Designing a nanobody against a DUF3027 domain-containing protein

The target, a DUF3027 domain-containing protein from Actinomycetes: MAEHVGRSKKTLDGIHARWIARRHRNTDDLTYRDEWYDEQCGGCRFWFPLAGEMGSDYGACANGDSPFDGRVMFEHDGCAAFEEADEWVTPESM

The starting nanobody, with both chains numbered sequentially: QVQLVESGGGLVQVGGSLRLSCVVSGSSFDYYTLGWYRQAPGKRREMVADINFYGRTYYAGSVKGRFTISRDNAKKTSYLQMNNVKPEDTGVYYCRLRSYGIYWGQGTQVTVSS

Modelled complex:
């Protein structure tokens, strides 16, 4: 009986290697714009992180105005339709 | 109210080592990623390394094999161990937190001298 792929770290590492290679924006590229560090999918209002360990790196874009709507995106990726999440989680009085 | 405070910057000789620390306060941290970025005068800000909640790391090619990012979740702290430093590593190093938003520290200067 084959276990779910999410229970195997070796399998998850292989998935990560394939998925990160598909990123639209690569921070190592000379064309990467400085303002994009503040406009990454991981901070976007429309980000739905995957469940489990993969959700630390990947989530689905749910922005109907994005070319990537419905697509799994690496958290450093992005698009021009970025909107910052305005939800704030604050610890008790600091 | 989220605050990121970097420390450990300073002067280091070529080939030497330095350890940076970033303490996060004012957050709860499901699914957060801690990272280090740097910027030299007149140059673009560049990603150096990051580490997600589960310990997966990503490094810029220019630092791979020389720098190591780590985290202590109990202390809400990330560390950047910089080994075999080069003049190109000179710059202001910024801590970055990704949670429900993206937060930056104020930076700590690293200067590599010969």
């Amino acid at each position: 009986m084959a276990e779910h792929v999410g229970r195997s770290k070796k399998t998850l590492d292989g998935i990560h290697a394939r998925w990160i290679a598909r990123r639209h924006r690569n921070t190592d590229d000379l064309t990467y714009r400085d303002e994009w560090y503040d406009e990454q999918c991981g901070g976007c209002r429309f980000w739905f992180p995957l469940a489990g360990e993969m959700g630390s790196d990947y989530g689905a874009c749910a922005n109907g105005d994005s070319p990537f709507d419905g697509r799994v995106m690496f958290e450093h990726d992005g698009c021009a339709a970025f909107e910052e999440a305005d939800e704030w989680v604050t610890p008790e009085s600091m | 109210q989220v605050q990121l405070v970097e420390s450990g910057g300073g002067l280091v000789q070529v080939g030497g080592s330095l350890r940076l620390s970033c303490v996060v306060s004012g957050s709860s941290f499901d699914y957060y990623t801690l990272g280090w970025y740097r910027q030299a005068p007149g140059k673009r800000r560049e990603m150096v390394a990051d580490i997600n909640f589960y310990g997966r790391t990503y490094y810029a090619g220019s630092v791979k094999g020389r720098f190591t990012i780590s985290r202590d979740n109990a202390k809400k702290t990330s560390y950047l161990q910089m080994n075999n430093v080069k003049p190109e590593d000179t710059g202001v190093y910024y801590c970055r937190l990704r949670s429900y938003g993206i937060y930056w520290g104020q930076g700590t200067q690293v200067t590599v001298s010969s």

Every structure and effect described here is a computed prediction, and none comes from a binding measurement.

1. The first mutant is Asp50→Tyr/Asn52→Glu/Arg56→Ser, all in the binder's CDR2. Asp50 hydrogen-bonds to target His76, Asn52 hydrogen-bonds to target Asp57, and Arg56 forms salt bridges with target Asp13, Glu53 and Asp57. Predicted binding is reduced, and no reliable pose emerges. Removing a positive charge and adding a negative one probably suits this acidic patch poorly.

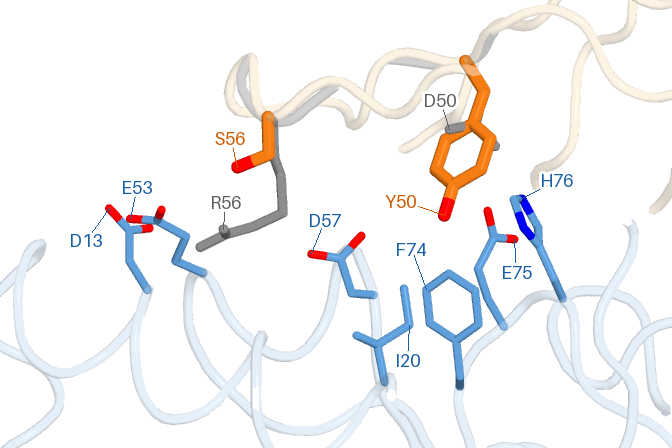
Arg56→Ser and Asp50→Tyr overlaid on the starting pose near target Asp13, Glu53, Asp57 and His76, with old side chains gray, new ones orange and target residues blue. Throughout, dashed lines are the polar contacts of just the one model drawn; the description keeps to bonds found in a majority of the models.

2. Next comes Asp50→Tyr/Tyr54→His. Asp50 bonds to target His76 while lying near the like-charged Glu75, and Tyr54 rests against target Glu53 and Ser56. The pair is predicted to be very harmful. The complex cannot be modelled with confidence, but Tyr50, shared with mutant 1, may fit badly beside His76.

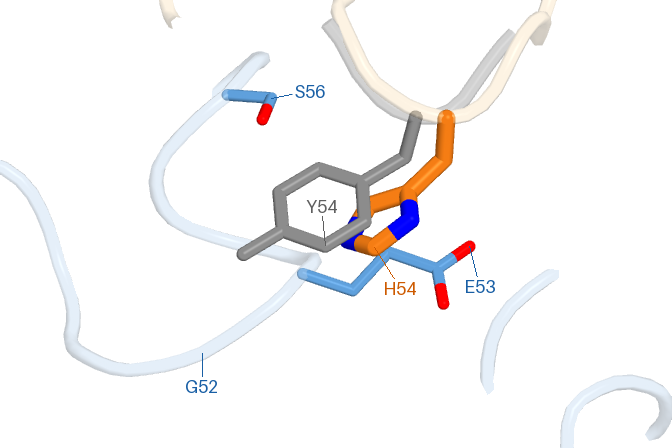
Tyr54→His overlaid on the starting pose, with target Gly52, Glu53 and Ser56.

3. Tyr32→Arg/Tyr100→Ser replaces a CDR1 tyrosine with no stable contact and a CDR3 tyrosine that only grazes target Ala85 and Val89. Predicted affinity increases, and this mutant becomes the current lead. Arg32 now lies against target Trp88 and Ser100 against target Glu87, while binder Tyr31 reaches target Thr90 and Glu92. Together the swaps may seat both loops better against the target's acidic C-terminal stretch, although two framework hydrogen bonds are lost.

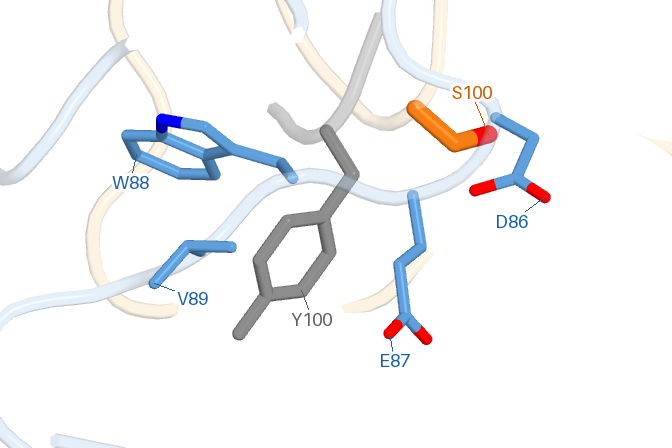
Tyr100→Ser beside target Asp86, Glu87, Trp88 and Val89.

4. In Ser28→Asp/Tyr31→Leu/Asp50→Glu, the old Ser28 has no lasting contact, Tyr31 touches target Thr90 and Glu92, and Asp50 bonds to target His76. Predicted binding is improved, so all three swaps carry forward. Asp28 and Leu31 make no persistent contact, and Glu50 keeps both the bond to His76 and the proximity to Glu75. These contacts do not explain the gain.

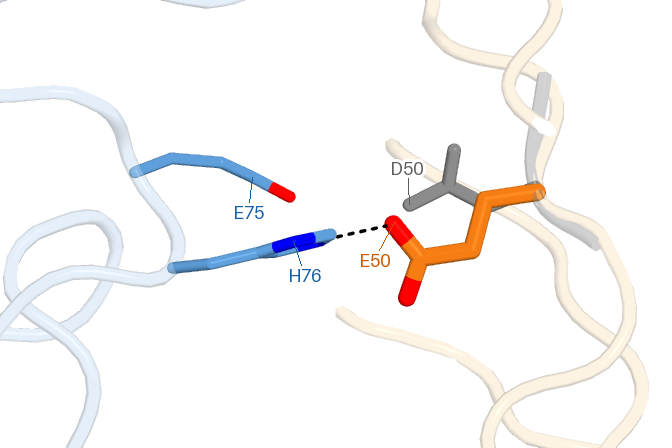
Asp50→Glu with target Glu75 and His76.

5. Asn52→Phe/Phe53→Tyr alters neighbors in CDR2. Asn52 touches target Ser56 and bonds to Asp57, whereas Phe53 has no regular partner. The mutant is predicted to impair binding severely and gives no dependable pose. A phenyl ring cannot reproduce the amide's hydrogen bond, which makes position 52 the likelier cause.

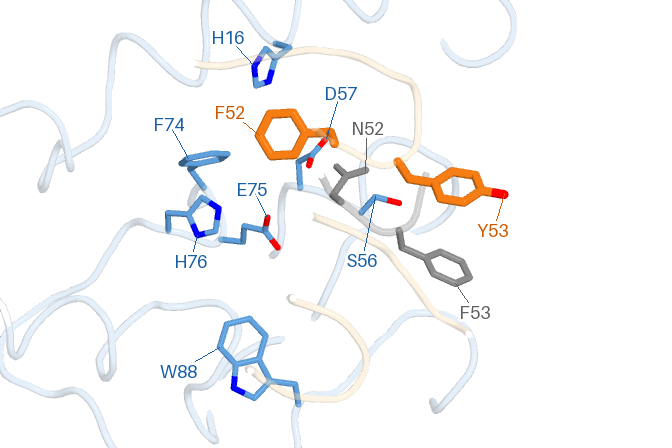
Asn52→Phe and Phe53→Tyr with target Ser56, Asp57, His76 and Trp88.

6. Ser99→Asn/Ser100→Thr enlarges two CDR3 serines, the first brushing target Trp88 and the second resting on target Glu87. Predicted affinity decreases. Asn99 gains contact with Trp88, but Thr100 only skims Glu87 and Trp88. The extra bulk may keep the loop from lying close to the target.

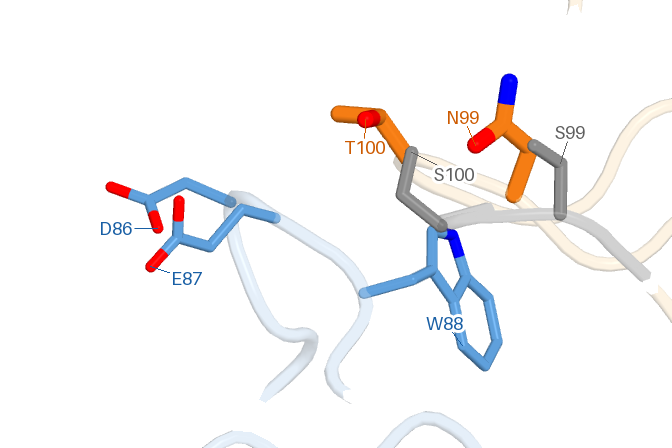
Ser100→Thr and Ser99→Asn beside target Asp86, Glu87 and Trp88.

7. Now consider Asp30→Tyr/Arg32→Phe/Asn52→Ala. In the current lead, Asp30 and Arg32 both contact target Trp88, Arg32 also bonds to the backbone of target Gly42, and Asn52 bonds to target Asp57. Predicted binding is greatly reduced, with no trustworthy placement of the binder. Neither Phe32 nor Ala52 has a side chain able to hydrogen-bond, a plausible cause.

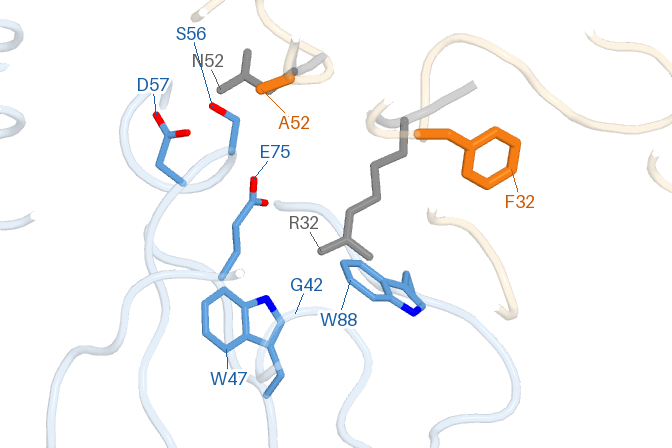
Arg32→Phe and Asn52→Ala with target Gly42, Ser56, Asp57 and Trp88.

8. Arg32→Leu/Tyr58→Gln/Ile102→Lys touches all three loops. Arg32 engages target Gly42 and Trp88, Tyr58 leans on target Ile20, and Ile102 on target Asp38. The combination is predicted to be harmful. Leu32 keeps the Trp88 contact without the backbone bond, Gln58 hardly reaches Ile20, and Lys102 leaves Asp38. These losses apparently outweigh a regained salt bridge between binder Arg56 and target Glu53.

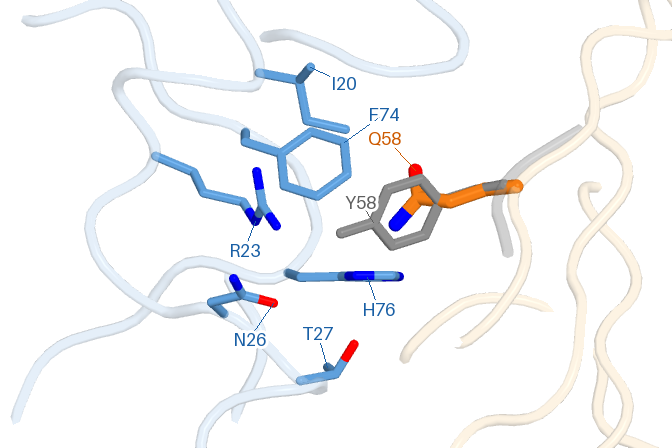
Tyr58→Gln near target Ile20, Arg23, Phe74 and His76.

9. Of the residues replaced in Asn52→Tyr/Phe53→Met/Gly101→Phe, only Asn52 makes steady contacts, with target Ser56 and Asp57. Predicted affinity decreases sharply, and the pose is unresolved. Losing the small polar amide is again a likely reason, though replacing the flexible Gly101 could also disturb CDR3.

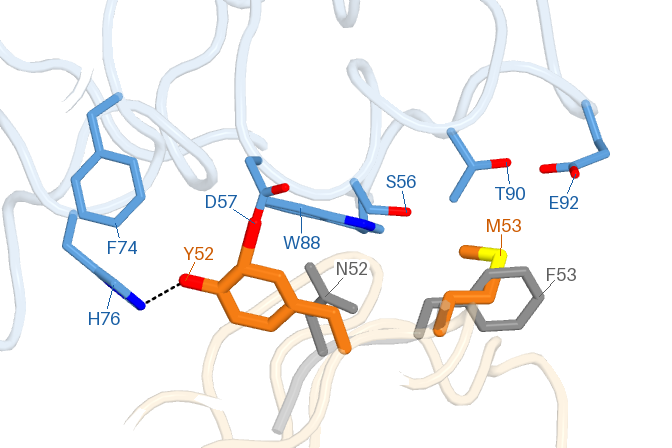
Asn52→Tyr and Phe53→Met with target Ser56, Asp57 and Trp88.

10. Arg32→Phe/Arg56→Val/Ile102→Asn replaces the binder's partners for target Gly42 and Trp88 (Arg32), Asp13, His16 and Asp57 (Arg56), and Asp38 (Ile102). This is predicted to impair binding heavily. No convincing complex is obtained, but giving up two arginines against so acidic a surface probably costs much of the electrostatic attraction.

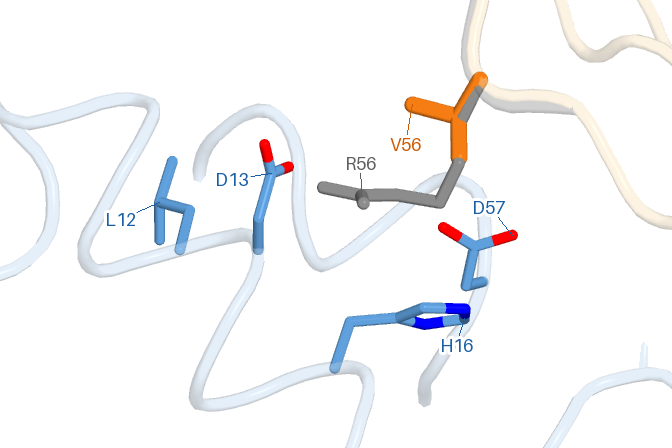
Arg56→Val overlaid on the lead's pose, with target Asp13, His16 and Asp57.

11. Arg32→Tyr/Ser99→Asn/Ser100→Tyr restores two original tyrosines and adds an asparagine. The outgoing Arg32 holds target Gly42 and Trp88, Ser99 grazes Trp88, and Ser100 contacts target Glu87. Predicted binding is much reduced. All three new residues make only glancing contacts, none with Glu87 or Trp88, and binder Arg98 trades its bond to target Gln40 for backbone bonds to Gly42 and Ser56. The loops seem to be displaced from the C-terminal stretch.

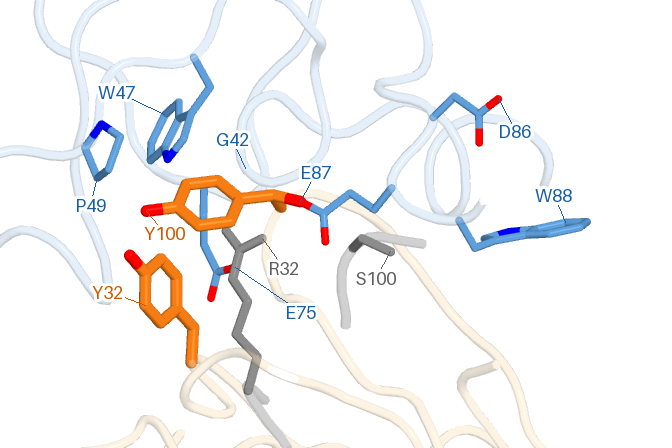
Ser100→Tyr and Arg32→Tyr with target Gly42, Pro49, Glu87 and Trp88.

12. In Glu50→His/Tyr54→Gln, the old Glu50 bonds to target His76, while Tyr54 lies on target Glu53 and Ser56 and bonds to Glu92. The swaps are predicted to be highly harmful, leaving the pose uncertain. As in mutants 1 and 2, position 50 loses its carboxylate, which suggests that pairing with His76 matters more than relieving repulsion from Glu75.

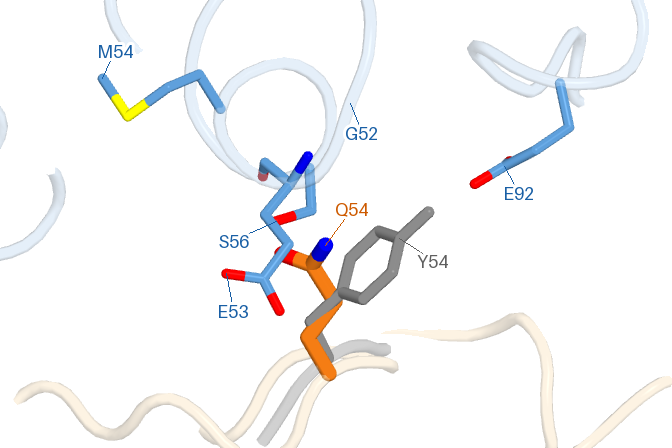
Tyr54→Gln overlaid on the lead's pose, with target Glu53, Ser56 and Glu92.

13. Phe29→Val/Asp30→Pro/Tyr54→Ser replaces Phe29, which has no stable contact, Asp30, which touches target Trp88, and Tyr54, which meets target Glu53, Ser56 and Glu92. The mutant is predicted to improve binding and becomes the current lead. Val29 stays off the interface, Pro30 rests on Trp88, and Ser54 hydrogen-bonds to Ser56. Binder Ser100 also gains a backbone-to-backbone bond with target Glu87. Proline may suit the indole ring better than a carboxylate does, but no swap can be credited alone.

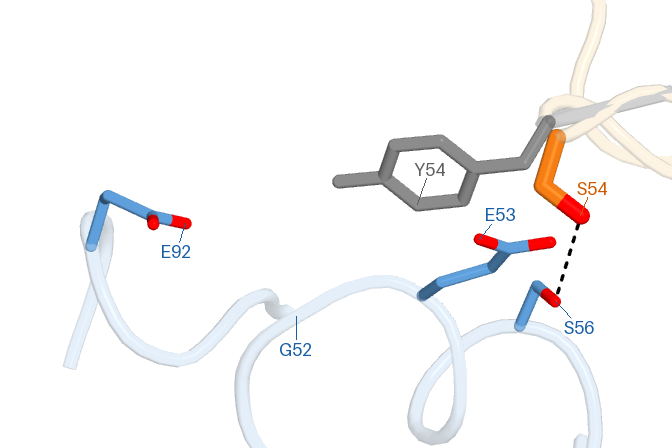
Tyr54→Ser with target Gly52, Glu53, Ser56 and Glu92.

14. Arg32→Gly/Tyr59→Asn removes the side chain engaging target Gly42 and Trp88 and changes a tyrosine that just brushes target Asp28. Predicted affinity decreases markedly. Asn59 brushes Asp28 as before, but Gly32 scarcely meets Trp88, and the backbone bonds from binder Ser100 to target Glu87 and from binder Arg45 to target Tyr37 disappear. The missing arginine is the more probable cause.

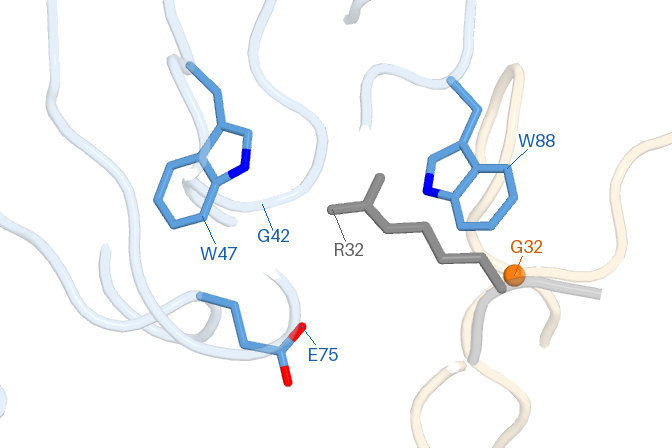
Arg32→Gly with target Gly42, Trp47, Glu75 and Trp88.

15. Arg32→Leu/Phe53→Val changes two residues that contact target Trp88 in the current lead. Arg32 also bonds to target Gly42, and Phe53 now rests on target Ser56 as well. Predicted binding is strongly reduced. Leu32 only grazes Trp88, Val53 only grazes Ser56, and binder Asn52 and Ser54 both lose their bonds to Ser56. The shorter side chains probably loosen the packing that supports those bonds.

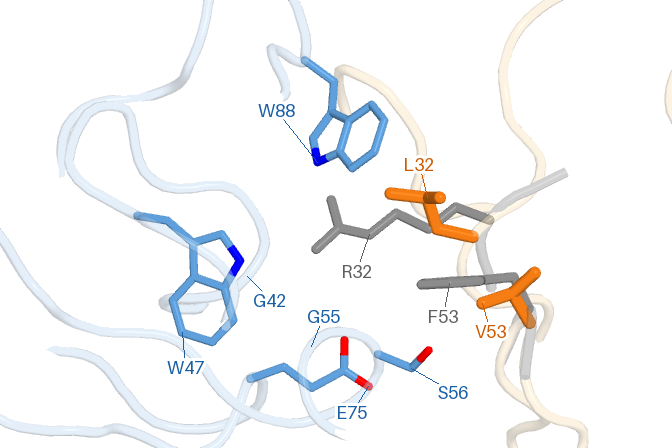
Arg32→Leu and Phe53→Val with target Gly42, Ser56 and Trp88.

16. Asn52→Phe/Arg56→Ala replaces Asn52, bonded to target Ser56 and Asp57, and Arg56, which bridges target Asp13, Glu53 and Asp57 and lies against His16. The pair is predicted to be very harmful, and no credible pose is found. Two nonpolar side chains presumably leave this acidic cluster without its main partners.

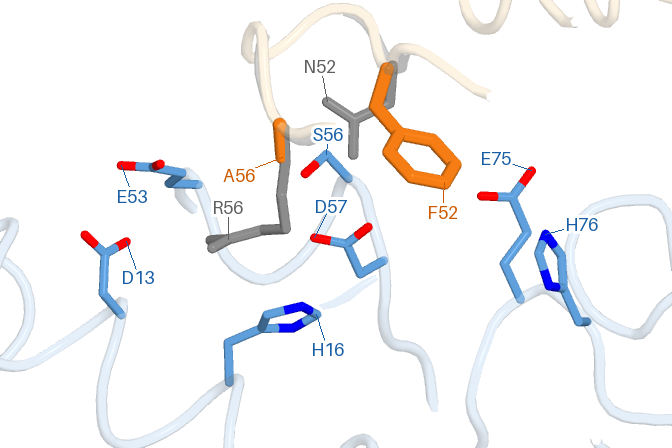
Arg56→Ala and Asn52→Phe overlaid on the lead's pose, with target Asp13, Glu53, Ser56 and Asp57.

The best design is mutant 13, which carries Ser28→Asp/Phe29→Val/Asp30→Pro/Tyr31→Leu/Tyr32→Arg/Asp50→Glu/Tyr54→Ser/Tyr100→Ser. Its predicted binding is greatly improved over the start, and its interface is modelled with confidence.

Its sequence: QVQLVESGGGLVQVGGSLRLSCVVSGSDVPLRTLGWYRQAPGKRREMVAEINFSGRTYYAGSVKGRFTISRDNAKKTSYLQMNNVKPEDTGVYYCRLRSSGIYWGQGTQVTVSS

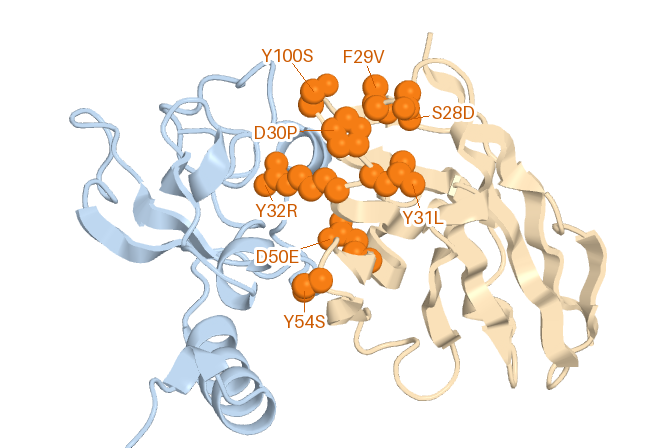
The final complex, with the target pale blue, the binder pale orange and side chains that differ from the start as orange spheres.

Since every mutant combines swaps, preferences at single positions remain inferences. In CDR2, the predictions favor Arg56 for the target's acidic cluster, the small polar Asn52 for target Ser56 and Asp57, and a carboxylate at 50 for target His76. Aromatic Phe53 and Tyr58 supply packing, against target Trp88 and Ile20 respectively, while serine suffices at 54.

Around target Trp88, they favor binder Pro30 and the long, hydrogen-bonding Arg32, with small serines at 99 and 100 letting CDR3 approach target Glu87. Other modelled contacts come from binder residues that were never varied: Tyr37 and Met47 against target Tyr37, Arg45 with target Asp34, Arg96 and Arg98 with target Gln40, Arg98 with target Glu75, and Trp104 with target Asp38.

The predictions argue against removing the arginines at 32 and 56, replacing Asn52, putting a ring at 50, or adding bulk at 99 and 100.